# Designing a minibinder against a SWIM-type domain protein

The target is a SWIM-type domain-containing protein from the fungal family Cunninghamellaceae, and the sequence here may be just one domain of it. The site combines a partly hydrophobic helix, a short basic stretch and a neighbouring loop.

Target sequence: MNEQQSESLLNEVLGTIQHSKEMTYDQVRVLHCLLGNTVVEALHLIDTDSVARLECGDQAKRHLYRIQDTVEAPKEKKETQLCFLLPRHCTCGVFLSSVICEQKALVCRHVLAALLFEALQRQQGIITLDEETFAEILYTWNPPTTHRT

Starting design: NKERRPRVIKKLMKKMDEMGFDSEDQEEILTVVYIILKYQEEIEEEEDPEEIEEQLEEALEYLAYIFKKMLQKDEEKGKKIFKFIVELLEEVQ

Predicted starting complex, target first:
């Protein structure tokens, strides 16, 4: 299956999840065949309430996702990433190396967690910000473990 | 300068509101401009910037795609916002 077919299948499954408003075994199985362990990691982020949708503007017309990554870091050293769905983008190193550069992965676990957050229509974790705060989070965000000198 | 970058984002959001861009267009524009600003800064700090340069190239290609799409919808509006974005990006240089 080529990248275009894989992305289309991912989007199709996400649409069915949006309709069902929950994850069925068949949906998880298809996603796992498509994305491997990334699905397990994304579901863990969902289950631990690690995804927040940050919104601003009239009728929440602007938004992004804050993901507190518990999968690889000790709990006291949670890494936080900013994630976007149009276009799909994440501040994490896996997105840069595996999704963009090597083109080995369709999404990182953070992008997938944000996609599932939206498909499941989760209401917990939606945070409304004023525009000044939203802009400052966007611009001043540095992942805690990224030290480039 | 850290002060310039939050100002650029706020200017962009204000301009998009004034020009009447819908939520989908605003999300696309804002995200791509953010990616470009972020990785332009990171390229300057990285000893081996090759991966970051690839990310920046992808972002610039996507900006061109957005521009093409907006020109097809409304040529004058597309030209106006693209010129504004280019000027914003030059301002942080």
């Amino acid at each position: 299956m080529n990248e275009q077919q894989s992305e289309s299948l991912l989007n199709e499954v996400l649409g069915t999840i949006q309709h069902s408003k929950e994850m069925t075994y068949d949906q998880v199985r298809v996603l796992h065949c498509l994305l491997g362990n990334t699905v397990v990691e994304a579901l863990h982020l969902i289950d631990t309430d690690s995804v927040a949708r940050l919104e601003c503007g009239d009728q929440a017309k602007r938004h992004l996702y804050r993901i507190q990554d518990t999968v690889e870091a000790p709990k006291e050293k949670k890494e936080t990433q900013l994630c976007f769905l149009l276009p799909r983008h994440c501040t994490c190193g896996v997105f840069l190396s595996s999704v963009i550069c090597e083109q080995k992965a369709l999404v990182c676990r953070h992008v997938l967690a944000a996609l599932l957050f939206e498909a499941l229509q989760r209401q917990q974790g939606i945070i409304t910000l004023d525009e000044e705060t939203f802009a400052e989070i966007l611009y001043t965000w540095n992942p805690p473990t990224t030290h480039r000198t | 300068n850290k002060e310039r970058r939050p100002r650029v984002i706020k200017k962009l959001m204000k301009k998009m509101d004034e020009m009447g861009f819908d939520s989908e267009d605003q999300e696309e524009i804002l995200t791509v401009v953010y990616i470009i600003l972020k990785y332009q800064e990171e390229i300057e700090e990285e000893e081996d910037p090759e991966e970051i340069e690839e990310q920046l190239e992808e972002a610039l290609e996507y900006l061109a795609y957005i521009f093409k799409k907006m020109l097809q919808k409304d040529e004058e509006k597309g030209k106006k916002i693209f010129k504004f974005i280019v000027e914003l990006l030059e301002e942080v240089q």

The binder has 93 residues. Its first helix lies along the target helix from E131 to Y139, its second runs past target K61 to H63 and the loop from F84 to H89, and its third reaches target I100 and C101.

All structures and outcomes here are a model's predictions, unverified by experiment. Each candidate swaps binder residues in the best design so far and is compared with that design.

## Candidate 1

Q: What's the binding outcome of P6K?

A: A predicted improvement. In the first helix, proline touches target Y139. Lysine keeps that contact and adds a salt bridge to target E132, while binder I9 also reaches Y139. The charge pairing may help, as may removing a proline, which tends to disrupt helices. P6K is carried forward.

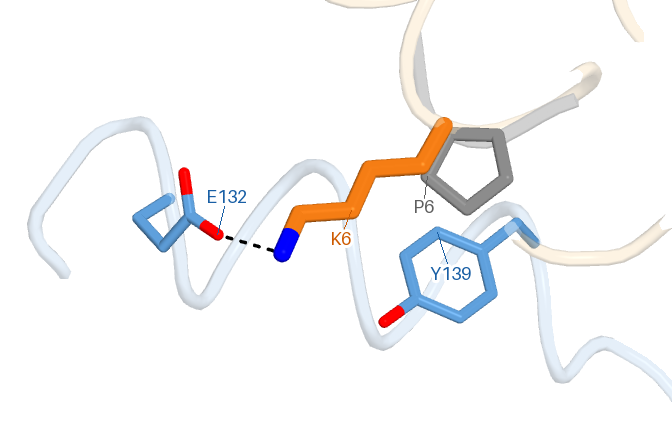
P6K beside target E132 and Y139, with the old side chain gray, the new one orange and target residues blue. Only one of the repeated predictions is pictured each time, with dashes for its possible hydrogen bonds; the text goes by what most predictions agree on, which may be fewer bonds.

## Candidate 2

Q: Is E28D with L30V something I'd regret ordering, binding-wise?

A: Probably; predicted binding gets far worse. In the second helix, E28 rests against target L86 and L30 against target L138. With both shortened, the model cannot place the binder reliably. Lost reach and weaker helix formation are plausible causes, but neither swap can be singled out.

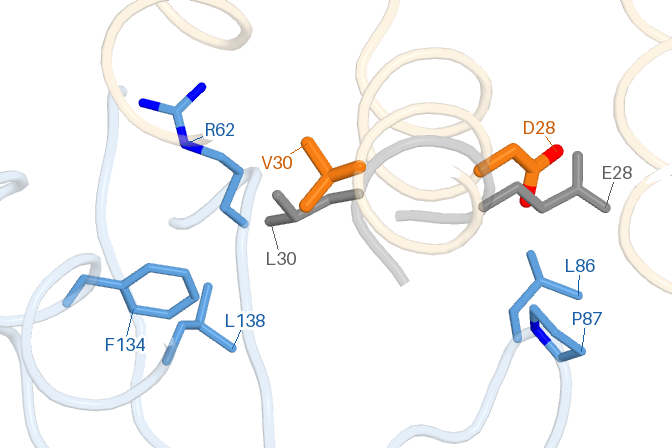
L30V and E28D, laid onto the earlier design's pose, near target L86, F134 and L138.

## Candidate 3

Q: For binding to the target, is the K10P, T31F, L37F variant an upgrade or a downgrade?

A: A predicted downgrade. Proline in the first helix trades K10's salt bridge with target E132 for contact with A135, and binder K6 loses its bridge too. In the second helix, F31 keeps threonine's contacts with target F84 and P87 and adds H89. Position 37 makes no lasting contact either way. The lost charge pairs or a kinked helix could outweigh the added contact.

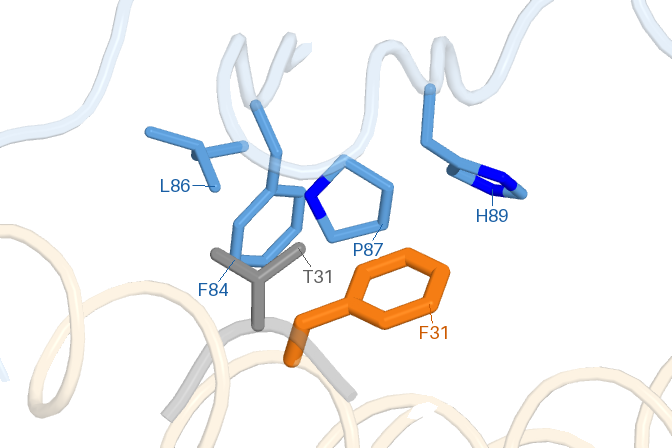
T31F among target F84, L86, P87 and H89.

## Candidate 4

Q: What's the binding outcome of E41M?

A: No meaningful shift is predicted. E41, in the second helix, has no consistent target partner, and methionine only grazes target W141. Elsewhere, some contacts with target H89 and L96 fade. The position seems too peripheral for a hydrophobic side chain to pay off, and E41 stays.

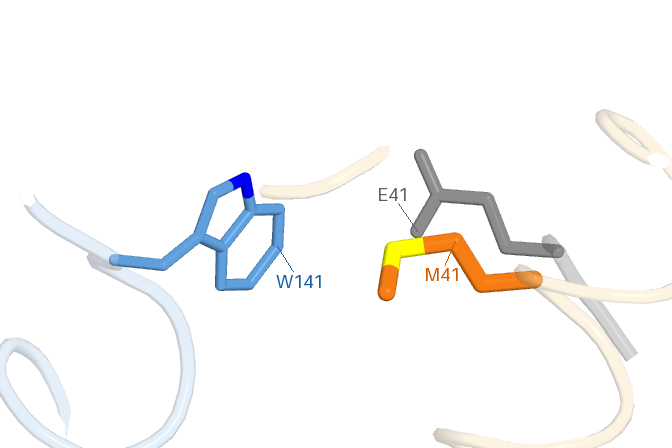
E41M near target W141.

## Candidate 5

Q: Is Q26D with K38H and E54Y something I'd regret ordering, binding-wise?

A: No, it is predicted to improve binding. In the second helix, Q26's hydrogen bond to target R62 gives way to aspartate salt bridges with both K61 and R62, a natural match for this basic patch. H38 touches target T91 as lysine did, and Y54, in the third helix, retains glutamate's contact with target C101.

Binder R5 gains hydrogen bonds to the target backbone at L138 and W141, while K6 and K10 lose their bridges to E132. The aspartate is an appealing explanation, but its effect is not isolated. All three swaps are carried forward.

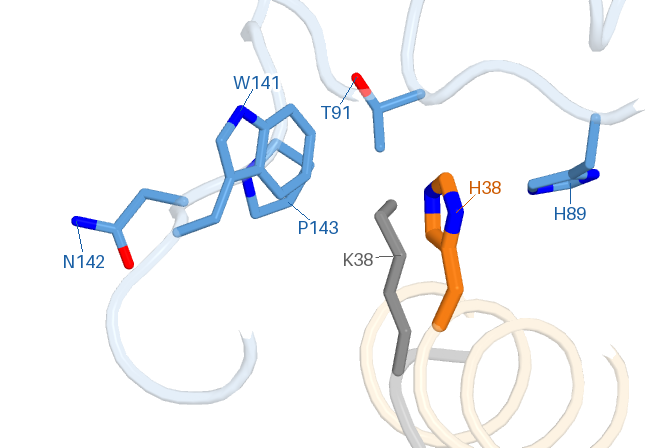
K38H near target H89, T91 and W141.

## Candidate 6

Q: Is the K6L, Y39V variant an upgrade or a downgrade for binding?

A: A downgrade, by the model's prediction. L6 lies against target A135 and E136, where lysine met Y139. In the second helix, Y39 reaches target L96 and I100, but the smaller valine makes no stable contact. The binder shifts and R5 loses its hydrogen bonds to the target backbone, so both longer side chains may help hold the pose.

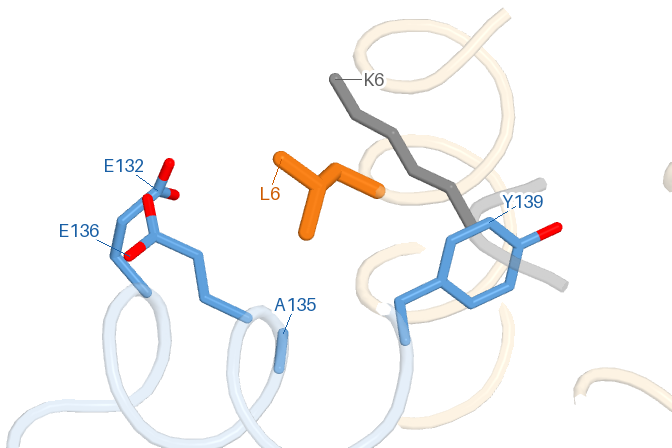
K6L near target A135, E136 and Y139.

## Candidate 7

Q: What's the binding outcome of E27V, Q55N and I66L together?

A: A predicted reduction. E27, in the second helix, hydrogen-bonds to target H63 and touches L86. Valine contacts R62 and H63, but its side chain cannot form that bond. In the third helix, N55 meets target I100 where glutamine only brushed R148, and L66 loses isoleucine's contact with target P87. Binder L30 also leaves target F134 and L138. Any of these changes could contribute.

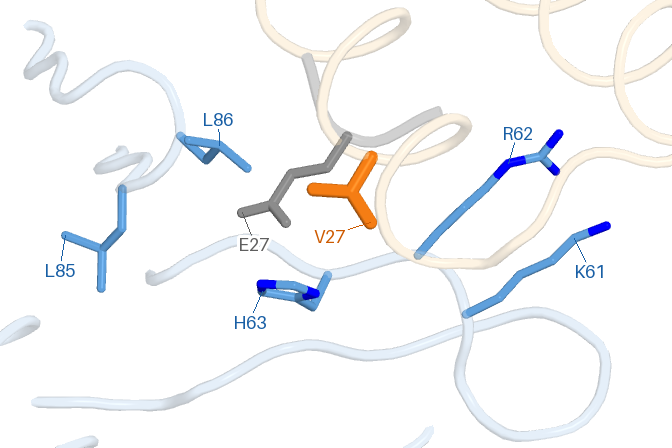
E27V beside target R62, H63 and L86.

## Candidate 8

Q: Would I regret ordering H38Y with E58D, binding-wise?

A: Probably; binding is expected to get far worse. Y38 keeps histidine's contact with target T91 and adds H89. In the third helix, the shorter D58 gives up glutamate's contact with target C101. Binder I9 and E24 also lose contacts, with target A135 and L86 respectively. Crowding at 38 or lost reach at 58 may be responsible.

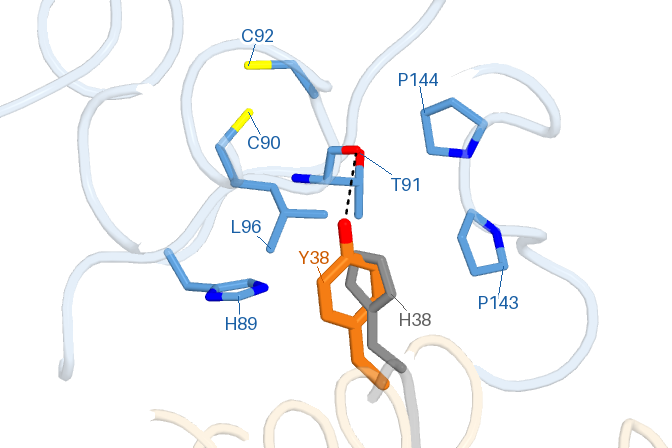
H38Y near target H89 and T91.

## Candidate 9

Q: For binding, is the T31W, Y39W, E46R variant an upgrade or a downgrade?

A: A large predicted downgrade. T31 nestles against target F84, L86 and P87 and hydrogen-bonds to the L86 backbone. Tryptophan loses that bond and contacts H63, L64, F84, F134 and L138 as the binder shifts. W39 keeps target L96 but exchanges I100 for H89. In a binder loop, R46 forfeits glutamate's salt bridge with target R148 and only skims L96. Excess bulk and the reversed charge are both plausible costs.

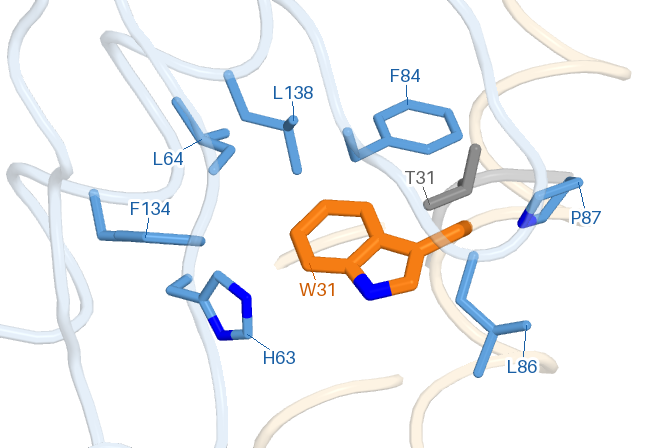
T31W among target H63, F84, L86, F134 and L138.

## Candidate 10

Q: What's the binding outcome of I35M with Q55H?

A: A computed reduction. M35, in the second helix, touches target H89 just as isoleucine does, and H55 loses glutamine's faint contact with target R148. Nearby, binder T31 loses its hold on target L86, hydrogen bond included. That disturbance may matter more than the swapped residues' own contacts.

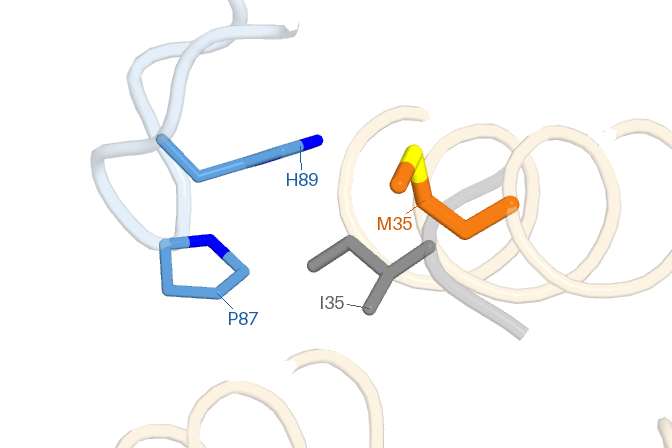
I35M beside target P87 and H89.

## Candidate 11

Q: Is T31H something I'd regret ordering, binding-wise?

A: Probably; predicted binding gets far worse. Histidine hydrogen-bonds to the target backbone at H63 and L86 and still touches F84, but loses threonine's close fit against L86 and P87. Binder E27 and L30 also slip from target L86 and F134, respectively. This lone swap suggests that hydrogen bonding cannot make up for a poor fit, in keeping with the losses in the candidates carrying the bulky F31 and W31.

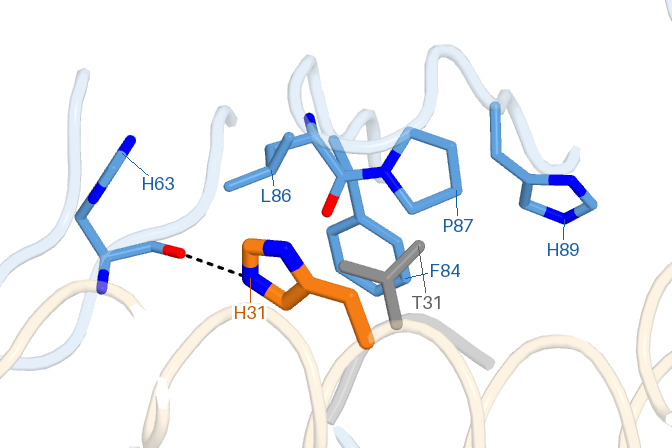
T31H beside target H63, F84, L86 and P87.

## Candidate 12

Q: Is the E24R, L30W variant an upgrade or a downgrade for binding to the target?

A: A large downgrade is predicted. Early in the second helix, R24 touches target L86 as glutamate did. W30 keeps leucine's contact with target L138 but exchanges F134 for F84. The binder moves, and T31 loses target F84 and its bond to the L86 backbone. Tryptophan may be too large here, although the charge reversal could also contribute.

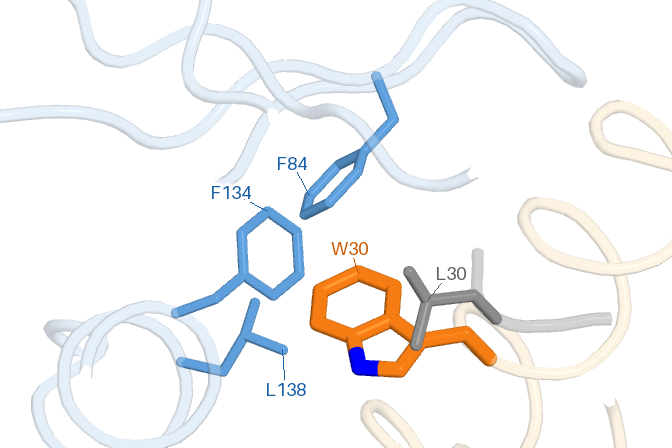
L30W among target F84, F134 and L138.

## Candidate 13

Q: What's the binding outcome of M13F with K69N?

A: A predicted improvement. In the first helix, methionine touches target E131 and A135. Phenylalanine keeps both and extends to R62, F134 and L138, plausibly filling a largely hydrophobic hollow. In the third helix, N69 gives up lysine's salt bridge with target E7. Binder K2 and Y62 gain contacts with target T140 and H89, respectively. The ring is the likelier contributor, though it is not tested alone. Both swaps are carried forward.

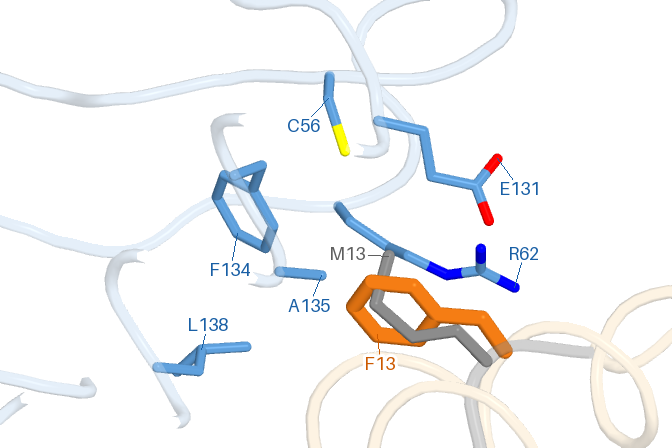
M13F among target R62, E131, F134, A135 and L138.

## Candidate 14

Q: Would I regret ordering E51K, binding-wise?

A: Probably; modelled binding gets worse. Neither residue at this third-helix position holds a target contact. Elsewhere, binder K2 leaves target Y139 and T140, while R5 and Y34 gain hydrogen bonds to the target backbone. The contacts give no clear explanation.

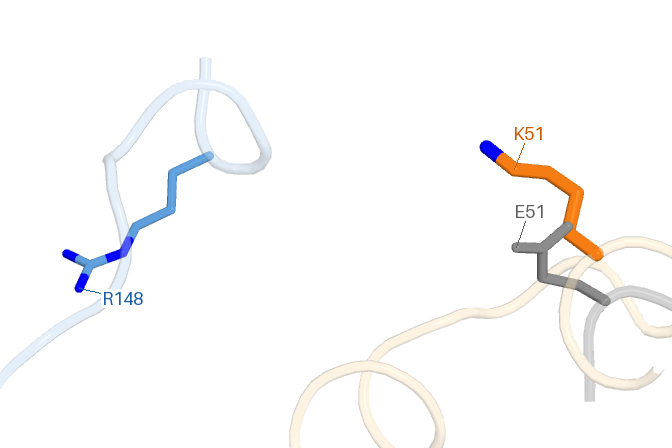
E51K with target R148.

## Candidate 15

Q: For binding, is the E42M, Q55A, I66L variant an upgrade or a downgrade?

A: An expected downgrade. M42, in the second helix, settles against target P144 and T146, whereas glutamate only brushes P143. Position 55 has no regular partner before or after, and L66 retains the contact with target P87. Binder D26 loses its close packing with target K61 and R62, which may offset methionine's gains.

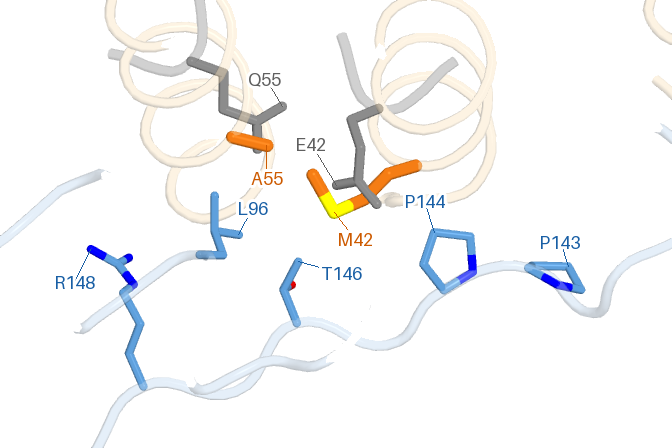
E42M and Q55A near target P143, P144, T146 and R148.

## Candidate 16

Q: What's the binding outcome of Q55A alone?

A: A large predicted reduction. Neither glutamine nor alanine consistently touches the target, so direct contacts do not explain it. Binder Y62 loses a hydrogen bond to target H89, and K2 leaves target Y139. Q55 may support the interface indirectly, which would fit the losses in the other candidates that replace it.

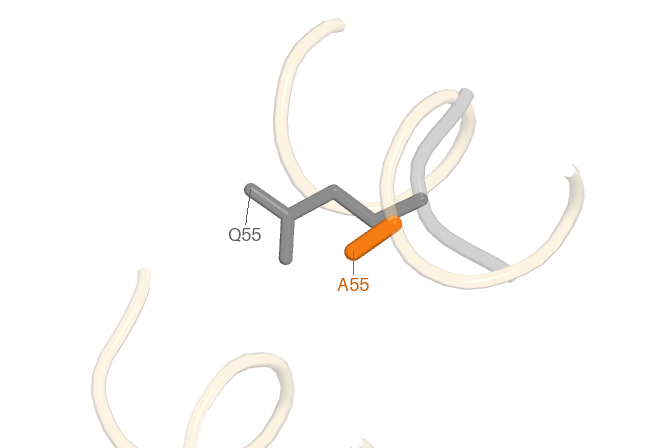
Q55A, with the old binder laid onto the new pose and no target residue close enough to draw.

## Candidate 17

Q: Is F13Y with E24R and E27W something I'd regret ordering, binding-wise?

A: Probably; binding is predicted to get far worse. Y13 keeps most of phenylalanine's contacts and hydrogen-bonds to target R62 and E131. R24 leaves target L86 and sits near target R53, a like charge. W27 replaces glutamate's bond to target H63 with one to its backbone and abandons L86 for R62, F134 and L138. The binder shifts, pulling K2 and R5 off target Y139. Repulsion and crowding may outweigh the new bonds.

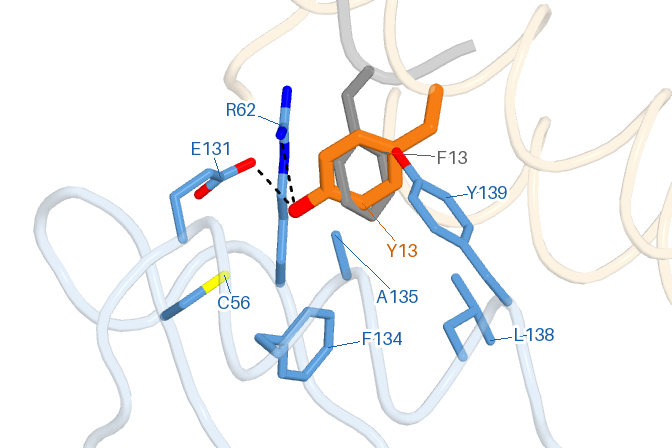
F13Y among target R62, E131, F134 and L138.

## What this target wants

The best design overall is candidate 13, which carries P6K, M13F, Q26D, K38H, E54Y and K69N. It is predicted to bind far better than the start, and the model is confident of its interface.

Final design: NKERRKRVIKKLFKKMDEMGFDSEDDEEILTVVYIILHYQEEIEEEEDPEEIEYQLEEALEYLAYIFKNMLQKDEEKGKKIFKFIVELLEEVQ

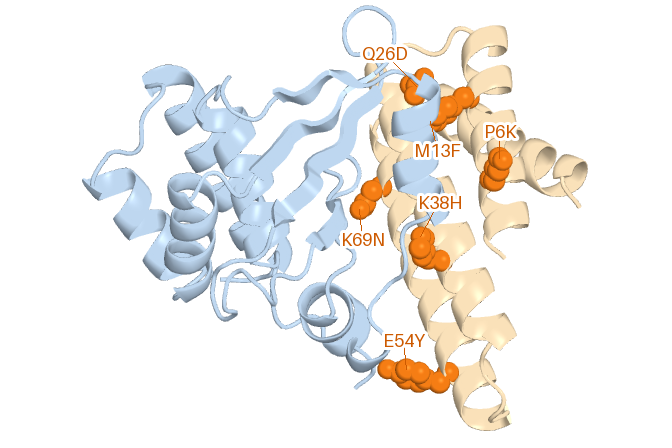
The final complex, with the target pale blue, the binder pale orange and side chains that differ from the start as orange spheres.

The predictions favor a hydrophobic centre, with binder I9, F13, L30 and Y34 gathered around target L138 and its neighbours F84, F134 and A135. They favor acidic D17 and D26 facing the target's basic K61 and R62 patch, and E27 bonding to target H63. In the first helix, they favor long basic side chains: K2, R5 and K6 along target Y139, and K10 paired with target E132.

Against the target loop from F84 to H89, the predictions favor a small threonine at binder position 31, supported by E24, E28, I35, Y62 and I66, with E58 reaching target I100 and C101.

The clearest swaps to avoid, each unfavorable in the model on its own, are T31H, Q55A and E51K, although the last two positions make no lasting target contact. Evidence from combined swaps also argues against large rings at 27, 30 and 31, shorter side chains at 28, 30 and 58, arginine at 24 and proline at 10.